The surface covered by the binder ran from a loop into a helix bearing serines and tyrosines, and across to a neighbouring patch of leucine, lysine and asparagine. It belonged to the Antitoxin SocA-like Panacea domain-containing protein of Helicobacter didelphidarum, and a minibinder of 73 residues lay against it. All structures and outcomes described here were computed, and none was measured by experiment.

Target sequence: MLKKVEKILKERKTMRAYEVARYFLFLAEENDELITKLKMQKLLYYAQAYSMYYLKTPLFDDKIHAWKLGPVVTNVYHTLEHDSNNILLYSVLKDFDTDMFSEEQKAIIRMCWKDYGKYTSSYLVSLTHNEESYKKHYKENCNNVIPLHDITKSLEKRDVKYIENVERQLNYANN

Starting binder sequence: SDQEEADQQGIAFLEFIAKQDPSELNKTIILEDSKQLLKRKPSEEMIKQVEGVLALAEIPKEVRILLARVAAS

In silico complex, binder last:
Amino acid sequence: MLKKVEKILKERKTMRAYEVARYFLFLAEENDELITKLKMQKLLYYAQAYSMYYLKTPLFDDKIHAWKLGPVVTNVYHTLEHDSNNILLYSVLKDFDTDMFSEEQKAIIRMCWKDYGKYTSSYLVSLTHNEESYKKHYKENCNNVIPLHDITKSLEKRDVKYIENVERQLNYANN
Amino acid sequence: SDQEEADQQGIAFLEFIAKQDPSELNKTIILEDSKQLLKRKPSEEMIKQVEGVLALAEIPKEVRILLARVAAS
């Protein structure tokens, strides 16, 4: 009984976006890649979109705001340590343990890294500027929240067969 | 290639930002971009795009240095 309850609570657990950012930084370190403050925000946006679309639940509970250079998880933007060149510091990974994530959450983050980690920051900003979720809510000087239901729509442009294959793989992971 | 097209679109977006509000064009945007562009060996078309951004008057100094490395490759 207690183990079943613990499993249910773990599967319902949303993360702090800060911890999701640490996972992306962990993946960047594994690949000998640097990652900037700005690129992290775009990765967090797409990770939340992937989780809403494929898992029907948010990956993290932090809000995403529409800023001039695209979606931003503002409390991560202001707290994540970086050097004078805005490169995120690997010291952020101190005591980080990927086992705090469920297998479905790990799959979402790794899939998002595979799909978007290869792009430049400027391309990712351009890509998010074309998302209807961002365009609908961005207003100069306003700091508007982008609602979760609009974020899910970012994946509607994907190939239907690709989406069906990903959903099938995630269903196997749950079973 | 799809990656070259994505890189070109990224550079076009840098130019758009620089024309709209150059203060939004900072080291955070450019640092990883320039490293990735150099690693992928920019085409002559991409170098011309970068030179177009460099010609704009109000580009921050740090951004100018990074983009100049790309243009000189």

The binder's first helix faced target Y119 and the stretch from S122 to H129, while its second reached target L38, K39, N85 and N86 and the segment from T120 to S122. Each step made replacements in the baseline, the best design up to that point, and was judged against it.

The first step was Q9Y. Binder Q9, in the first helix, had packed on target Y123 and hydrogen-bonded to S126. With tyrosine introduced, binding was predicted to weaken sharply. The variant could not be placed reliably on the target, perhaps because a rigid ring did not fit where a flexible amide had lain.

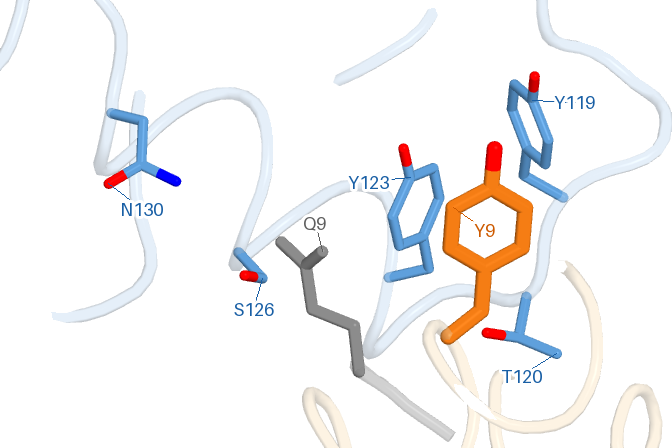
Q9Y laid onto the earlier pose near target Y119, Y123 and S126, with the old side chain gray, the new one orange and target residues blue. The close-ups each come from a single predicted structure, whose polar contacts are dashed; the text goes by what most predictions agree on, which may be fewer bonds.

Next came Q3R+I29R. Binder Q3 had only grazed target K118 and Y119, while I29, in the second helix, had rested on target L38. The predicted consequence was greatly weakened binding, with no dependable pose. Arginine may have been unwelcome beside a lysine or against a leucine, but the two effects could not be separated.

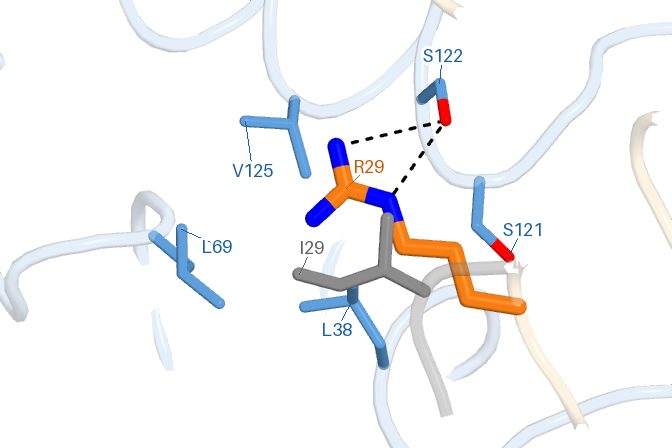
I29R near target L38, L69 and S122.

I29L+D33E changed the same contact with target L38, together with binder D33, which had hydrogen-bonded to the backbone of target S121 and S122 and to the S122 side chain. Predicted binding deteriorated severely, and the model settled on no clear arrangement. Both replacements kept their chemical class, which suggested that branching or length mattered at one position or both.

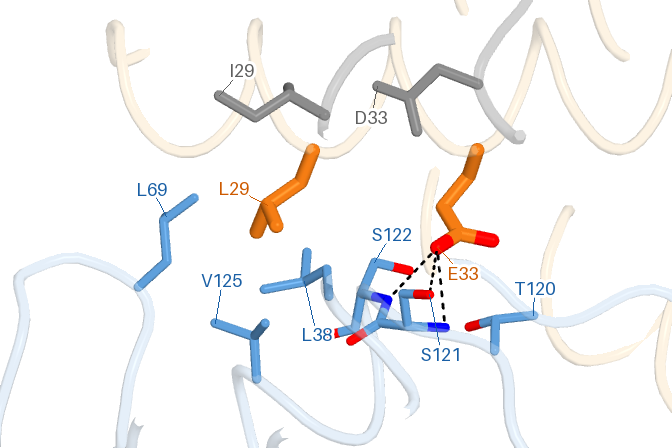
I29L+D33E near target L38 and T120 to S122.

I29Y altered the isoleucine on target L38 alone. The model expected binding to fall, and the variant's placement was uncertain. A broad ring with a hydroxyl group was presumably a poorer match for this spot than a compact aliphatic side chain.

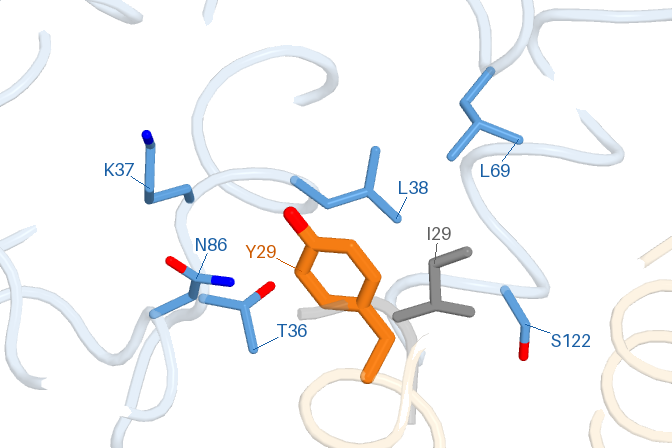
I29Y near target T36, L38 and L69.

F13Q replaced a phenylalanine of the first helix that had lain against target V125, S126 and H129. The takeaway was a large improvement in predicted binding, and the variant became the baseline. The binder shifted, with Q13 now packing on target S122 and Y123. Binder Q3 gained a hydrogen bond to the backbone of target K118, and both Q3 and A6 packed on that lysine, while binder I29 left target L38 and binder Q36 left target T120. The slimmer, polar side chain probably let the helix settle into a better position, so that giving up an aromatic contact benefited the interface as a whole.

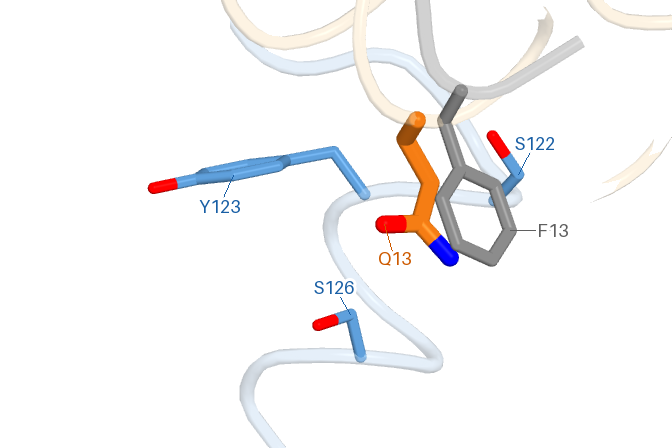
F13Q near target S122, Y123 and S126.

G10N+K39V followed. Binder G10 had scarcely reached target T120 and Y123, while binder K39 had packed on target D32 and L34 and formed a salt bridge with that aspartate. The variant showed improved binding in the model, and both replacements entered the baseline, joining F13Q. Binder N10 hydrogen-bonded to the backbone of target K118 and T120 and to the T120 side chain, and packed on Y119 and T120. Binder V39 kept only the contact with target L34. Elsewhere, binder Q9 gained a hydrogen bond to target Y119, and binder Q36 returned to target T120 and bonded to the S121 backbone. An amide, which both donates and accepts hydrogen bonds, plausibly suited the exposed backbone of this loop, although the gain belonged to the pair.

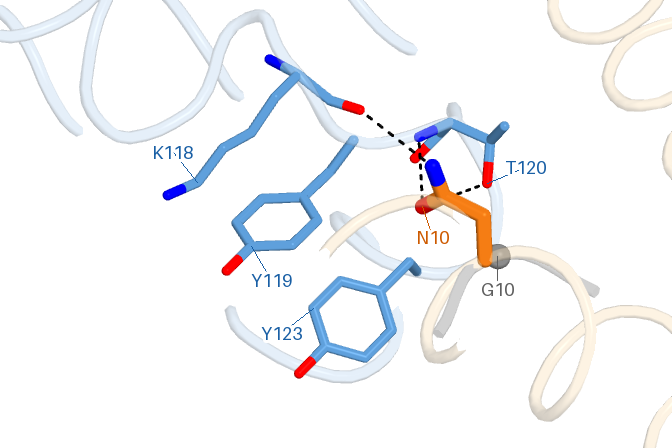
G10N near target K118, Y119 and T120.

In Q13V+E32A, the binder's Q13 had lain on target S122 and Y123, and its E32 had packed on target T36 and hydrogen-bonded to N86. With both replacements introduced, binding was predicted to weaken greatly. No trustworthy complex emerged. Each site had lost reach and polarity, and either loss might have been responsible.

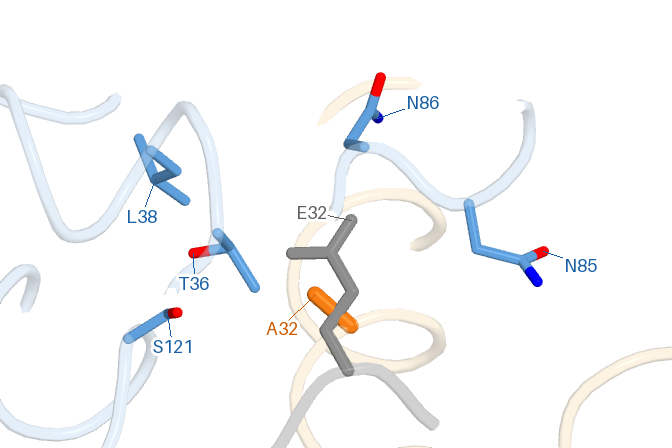
E32A near target T36, N85 and N86.

N10Q lengthened the binder asparagine that had bonded to target K118 and T120. The computed consequence was much weaker binding, without a well-defined pose. Since the amide was retained, the likely fault was geometric: one extra methylene would carry it past its partners on the loop.

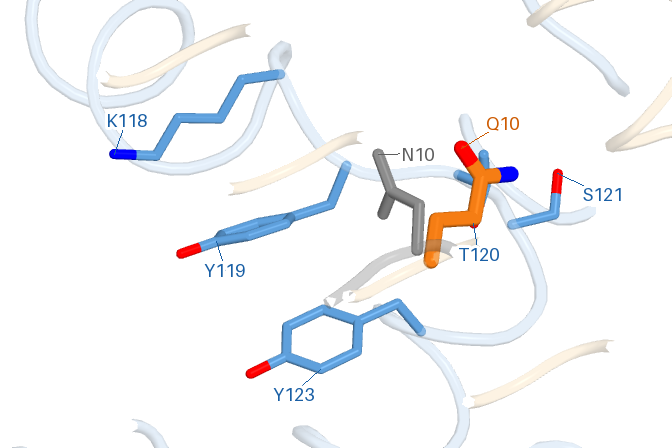
N10Q laid onto the earlier pose near target K118, Y119 and T120.

Q13L+E32R returned to the binder residues on target S122 and Y123 and on target T36 and N86. Predicted binding deteriorated steeply, and the binder found no convincing position. Leucine removed a polar group and arginine reversed a charge, but with the two changed together neither could be singled out.

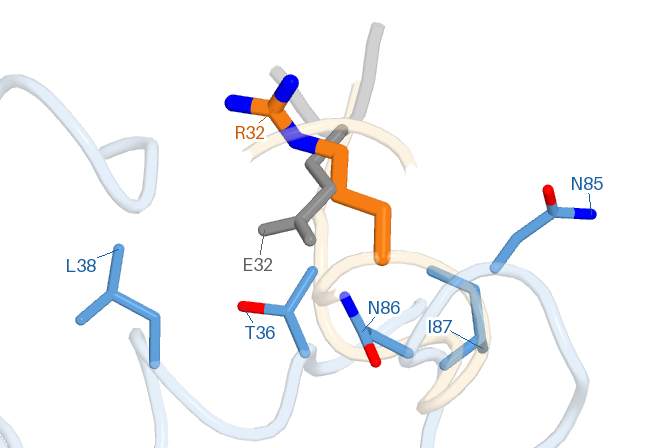
E32R laid onto the earlier pose near target T36, N85 and N86.

D7R+D33G combined a binder aspartate that had brushed target K118 with one that had hydrogen-bonded along target T120 to S122. The model expected binding to fall a long way and could not dock the variant with confidence. Glycine removed the carboxylate behind those bonds and may have loosened the helix, while arginine may have been repelled by the target lysine.

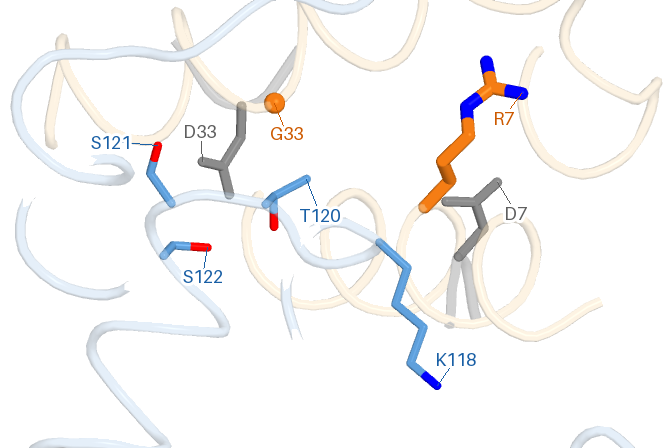
D7R+D33G laid onto the earlier pose near target K118 and T120 to S122.

Q9N+E32D shortened two binder side chains. Q9 had hydrogen-bonded to target Y119 and Y123, and E32 to target N86. The takeaway was that predicted binding deteriorated. Binder N9 still packed on target Y123 and binder D32 on target T36, but their hydrogen bonds were gone, and new contacts from binder L25 to target K68 and binder K35 to target N85 did not compensate. Insufficient reach at one or both sites was the likely cause.

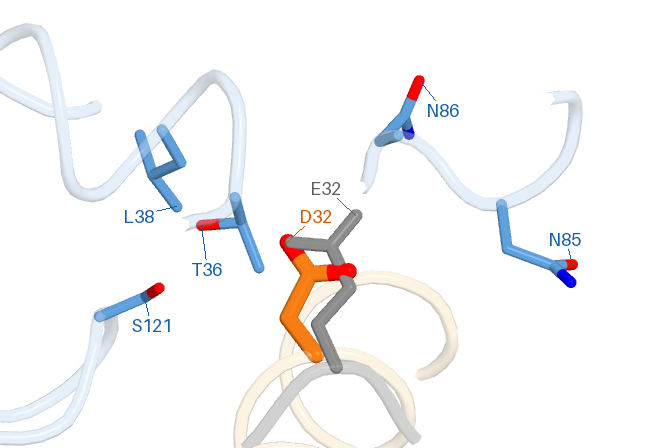
E32D near target T36, N85 and N86.

Q8L changed a residue of the first helix that had made no lasting contact with the target. The variant showed reduced binding in the model. The leucine made no such contact either, while binder L25 gained target K68 and binder R40 lost target E33. These small, distant changes offered no clear explanation.

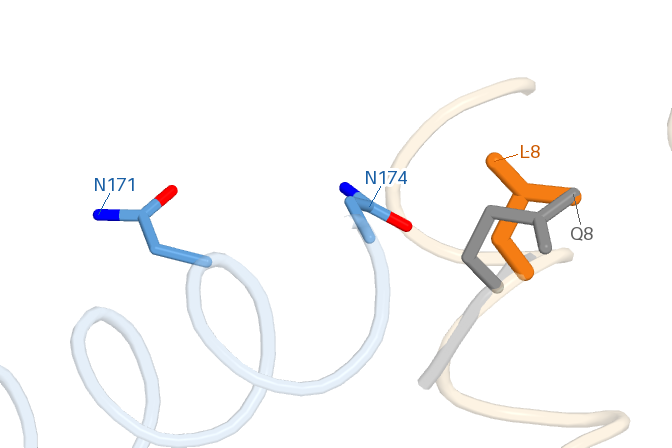
Q8L with target N171 and N174.

L25M concerned a leucine in the binder's second helix that had packed on target L69. With methionine introduced, binding was predicted to stay about the same, and the baseline was kept. Methionine made the same contact, so a flexible nonpolar chain of similar size apparently served equally well.

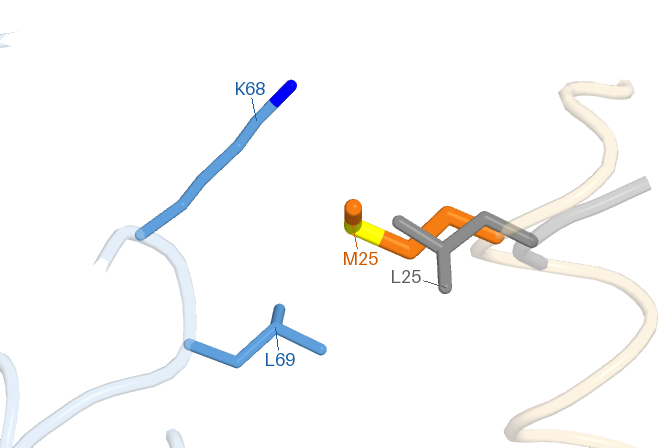
L25M near target K68 and L69.

L25Y+D33E joined that contact on target L69 with the aspartate bonded to target T120, S121 and S122. The predicted consequence was weakened binding. Binder Y25 hardly met target L69, and binder E33 kept its bonds to target T120 and S122 but lost the one to the S121 backbone. Binder Q9 also lost its bond to target Y123, and binder E32 let go of target T36 and N86. The ring, the longer acid or both may have eased the binder away from the surface.

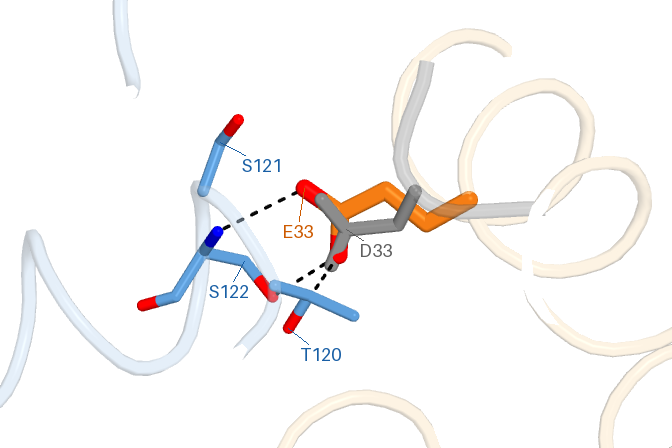
D33E near target T120, S121 and S122.

A12G+D33E paired the same aspartate with a binder alanine that had no persistent partner on the target. Predicted binding deteriorated sharply. Glycine gained no contact, and binder E33 again missed the target S121 backbone, this time also losing its packing on T120. Binder Q9 packed on target Y119 but lost its bonds to both tyrosines, and binder L25 left target L69. Glutamate seemed too long for the site, and glycine may have added to the damage by destabilizing the first helix.

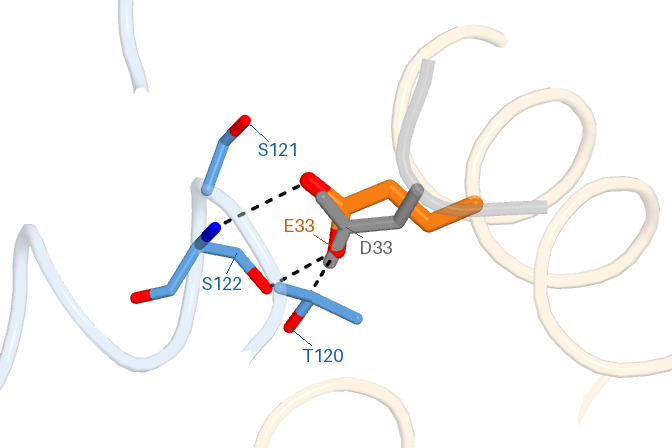
D33E, from the A12G+D33E variant, near target T120 to S122.

Q9E put an acid in place of the binder amide that had packed on target Y123 and bonded to Y119 and Y123. The model expected binding to hold, and the baseline stood. Binder E9 kept the packing but neither hydrogen bond, while binder K35 gained a bond to target N85. Taken with the tyrosine and asparagine variants, this suggested that size and shape mattered more here than those particular bonds.

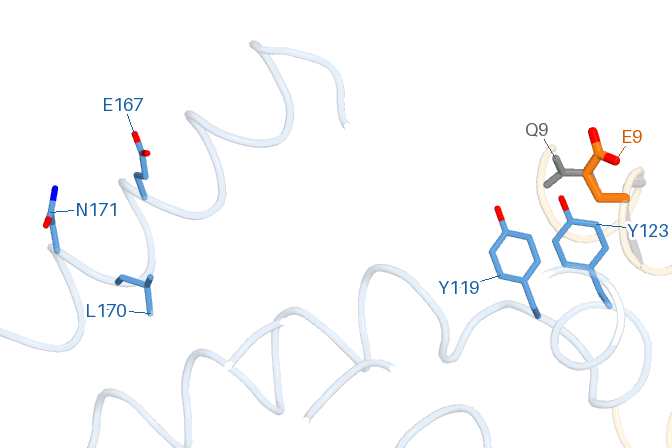
Q9E near target Y119, Y123 and E167.

N10K replaced the binder asparagine that had gripped the target loop from K118 to T120. The takeaway was a large deterioration in predicted binding. The lysine formed a salt bridge with target E33 and packed on T120, but the asparagine's hydrogen bonds vanished and the pose shifted. Binder Q13 moved onto target Y119 and T120, while binder Q3 and A6 lost target K118. As with glutamine, a longer side chain apparently could not reproduce the close fit, and a new charge pair was no substitute.

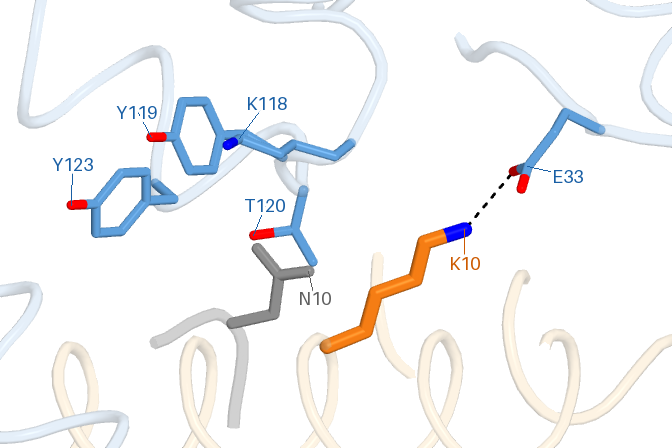
N10K near target E33, K118 and T120.

R40Y altered an arginine in the loop after the binder's second helix, which had packed on target E33. The variant showed greatly reduced binding in the model and had no reliable pose. Although no salt bridge had been seen, a flexible, positive side chain probably suited this acidic edge better than a neutral ring.

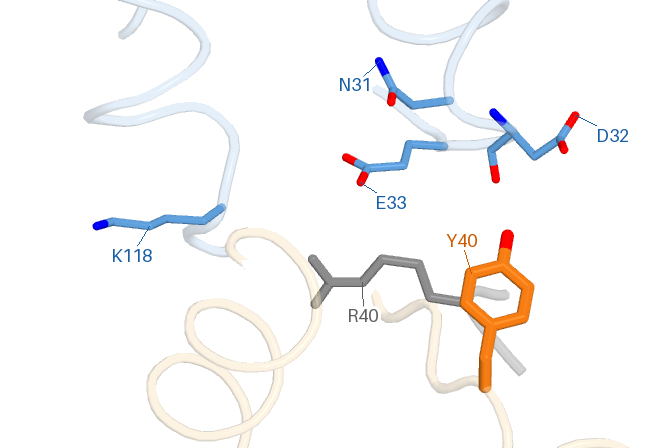
R40Y laid onto the earlier pose near target D32, E33 and K118.

The best design overall was therefore the baseline carrying G10N+F13Q+K39V. It was predicted to bind far better than the starting design, with a confidently modelled interface.

Final binder sequence: SDQEEADQQNIAQLEFIAKQDPSELNKTIILEDSKQLLVRKPSEEMIKQVEGVLALAEIPKEVRILLARVAAS

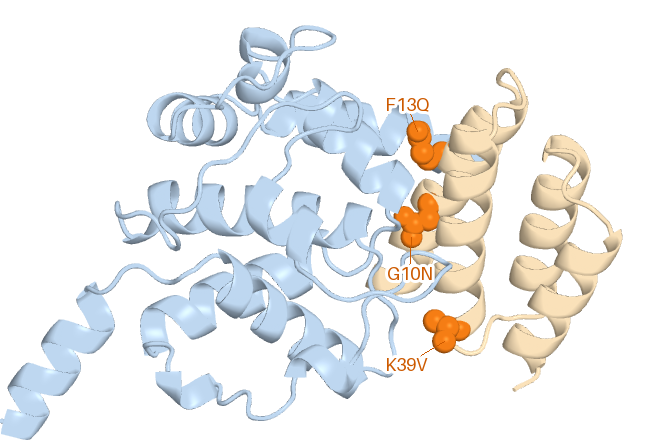
The final complex, with the target pale blue, the binder pale orange and the side chains changed by G10N+F13Q+K39V as orange spheres.

What the predictions favored on this target was a close polar fit along K118 to Y123. At binder position 10 this meant asparagine, short enough to bond to the loop backbone, and at position 13 glutamine in preference to phenylalanine. Aspartate at binder position 33 bonded along target T120 to S122, supported by binder Q36, and every variant that replaced it fared worse, although each carried a second change. Binder position 9 accepted glutamine or glutamate against target Y123, while Q3 and A6 of the same helix covered target K118.

Around this centre, the predictions favored leucine or methionine at binder position 25 and isoleucine at 29, both finally resting on target L69, along with arginine at 40 beside target E33. Glutamate at binder position 32 reached target N86 and valine at 39 lay on target L34, though neither was tested alone. The predictions argued against longer side chains at binder position 10, tyrosine at 9, 29 or 40, and leucine at 8, even though that position lay outside the contact surface.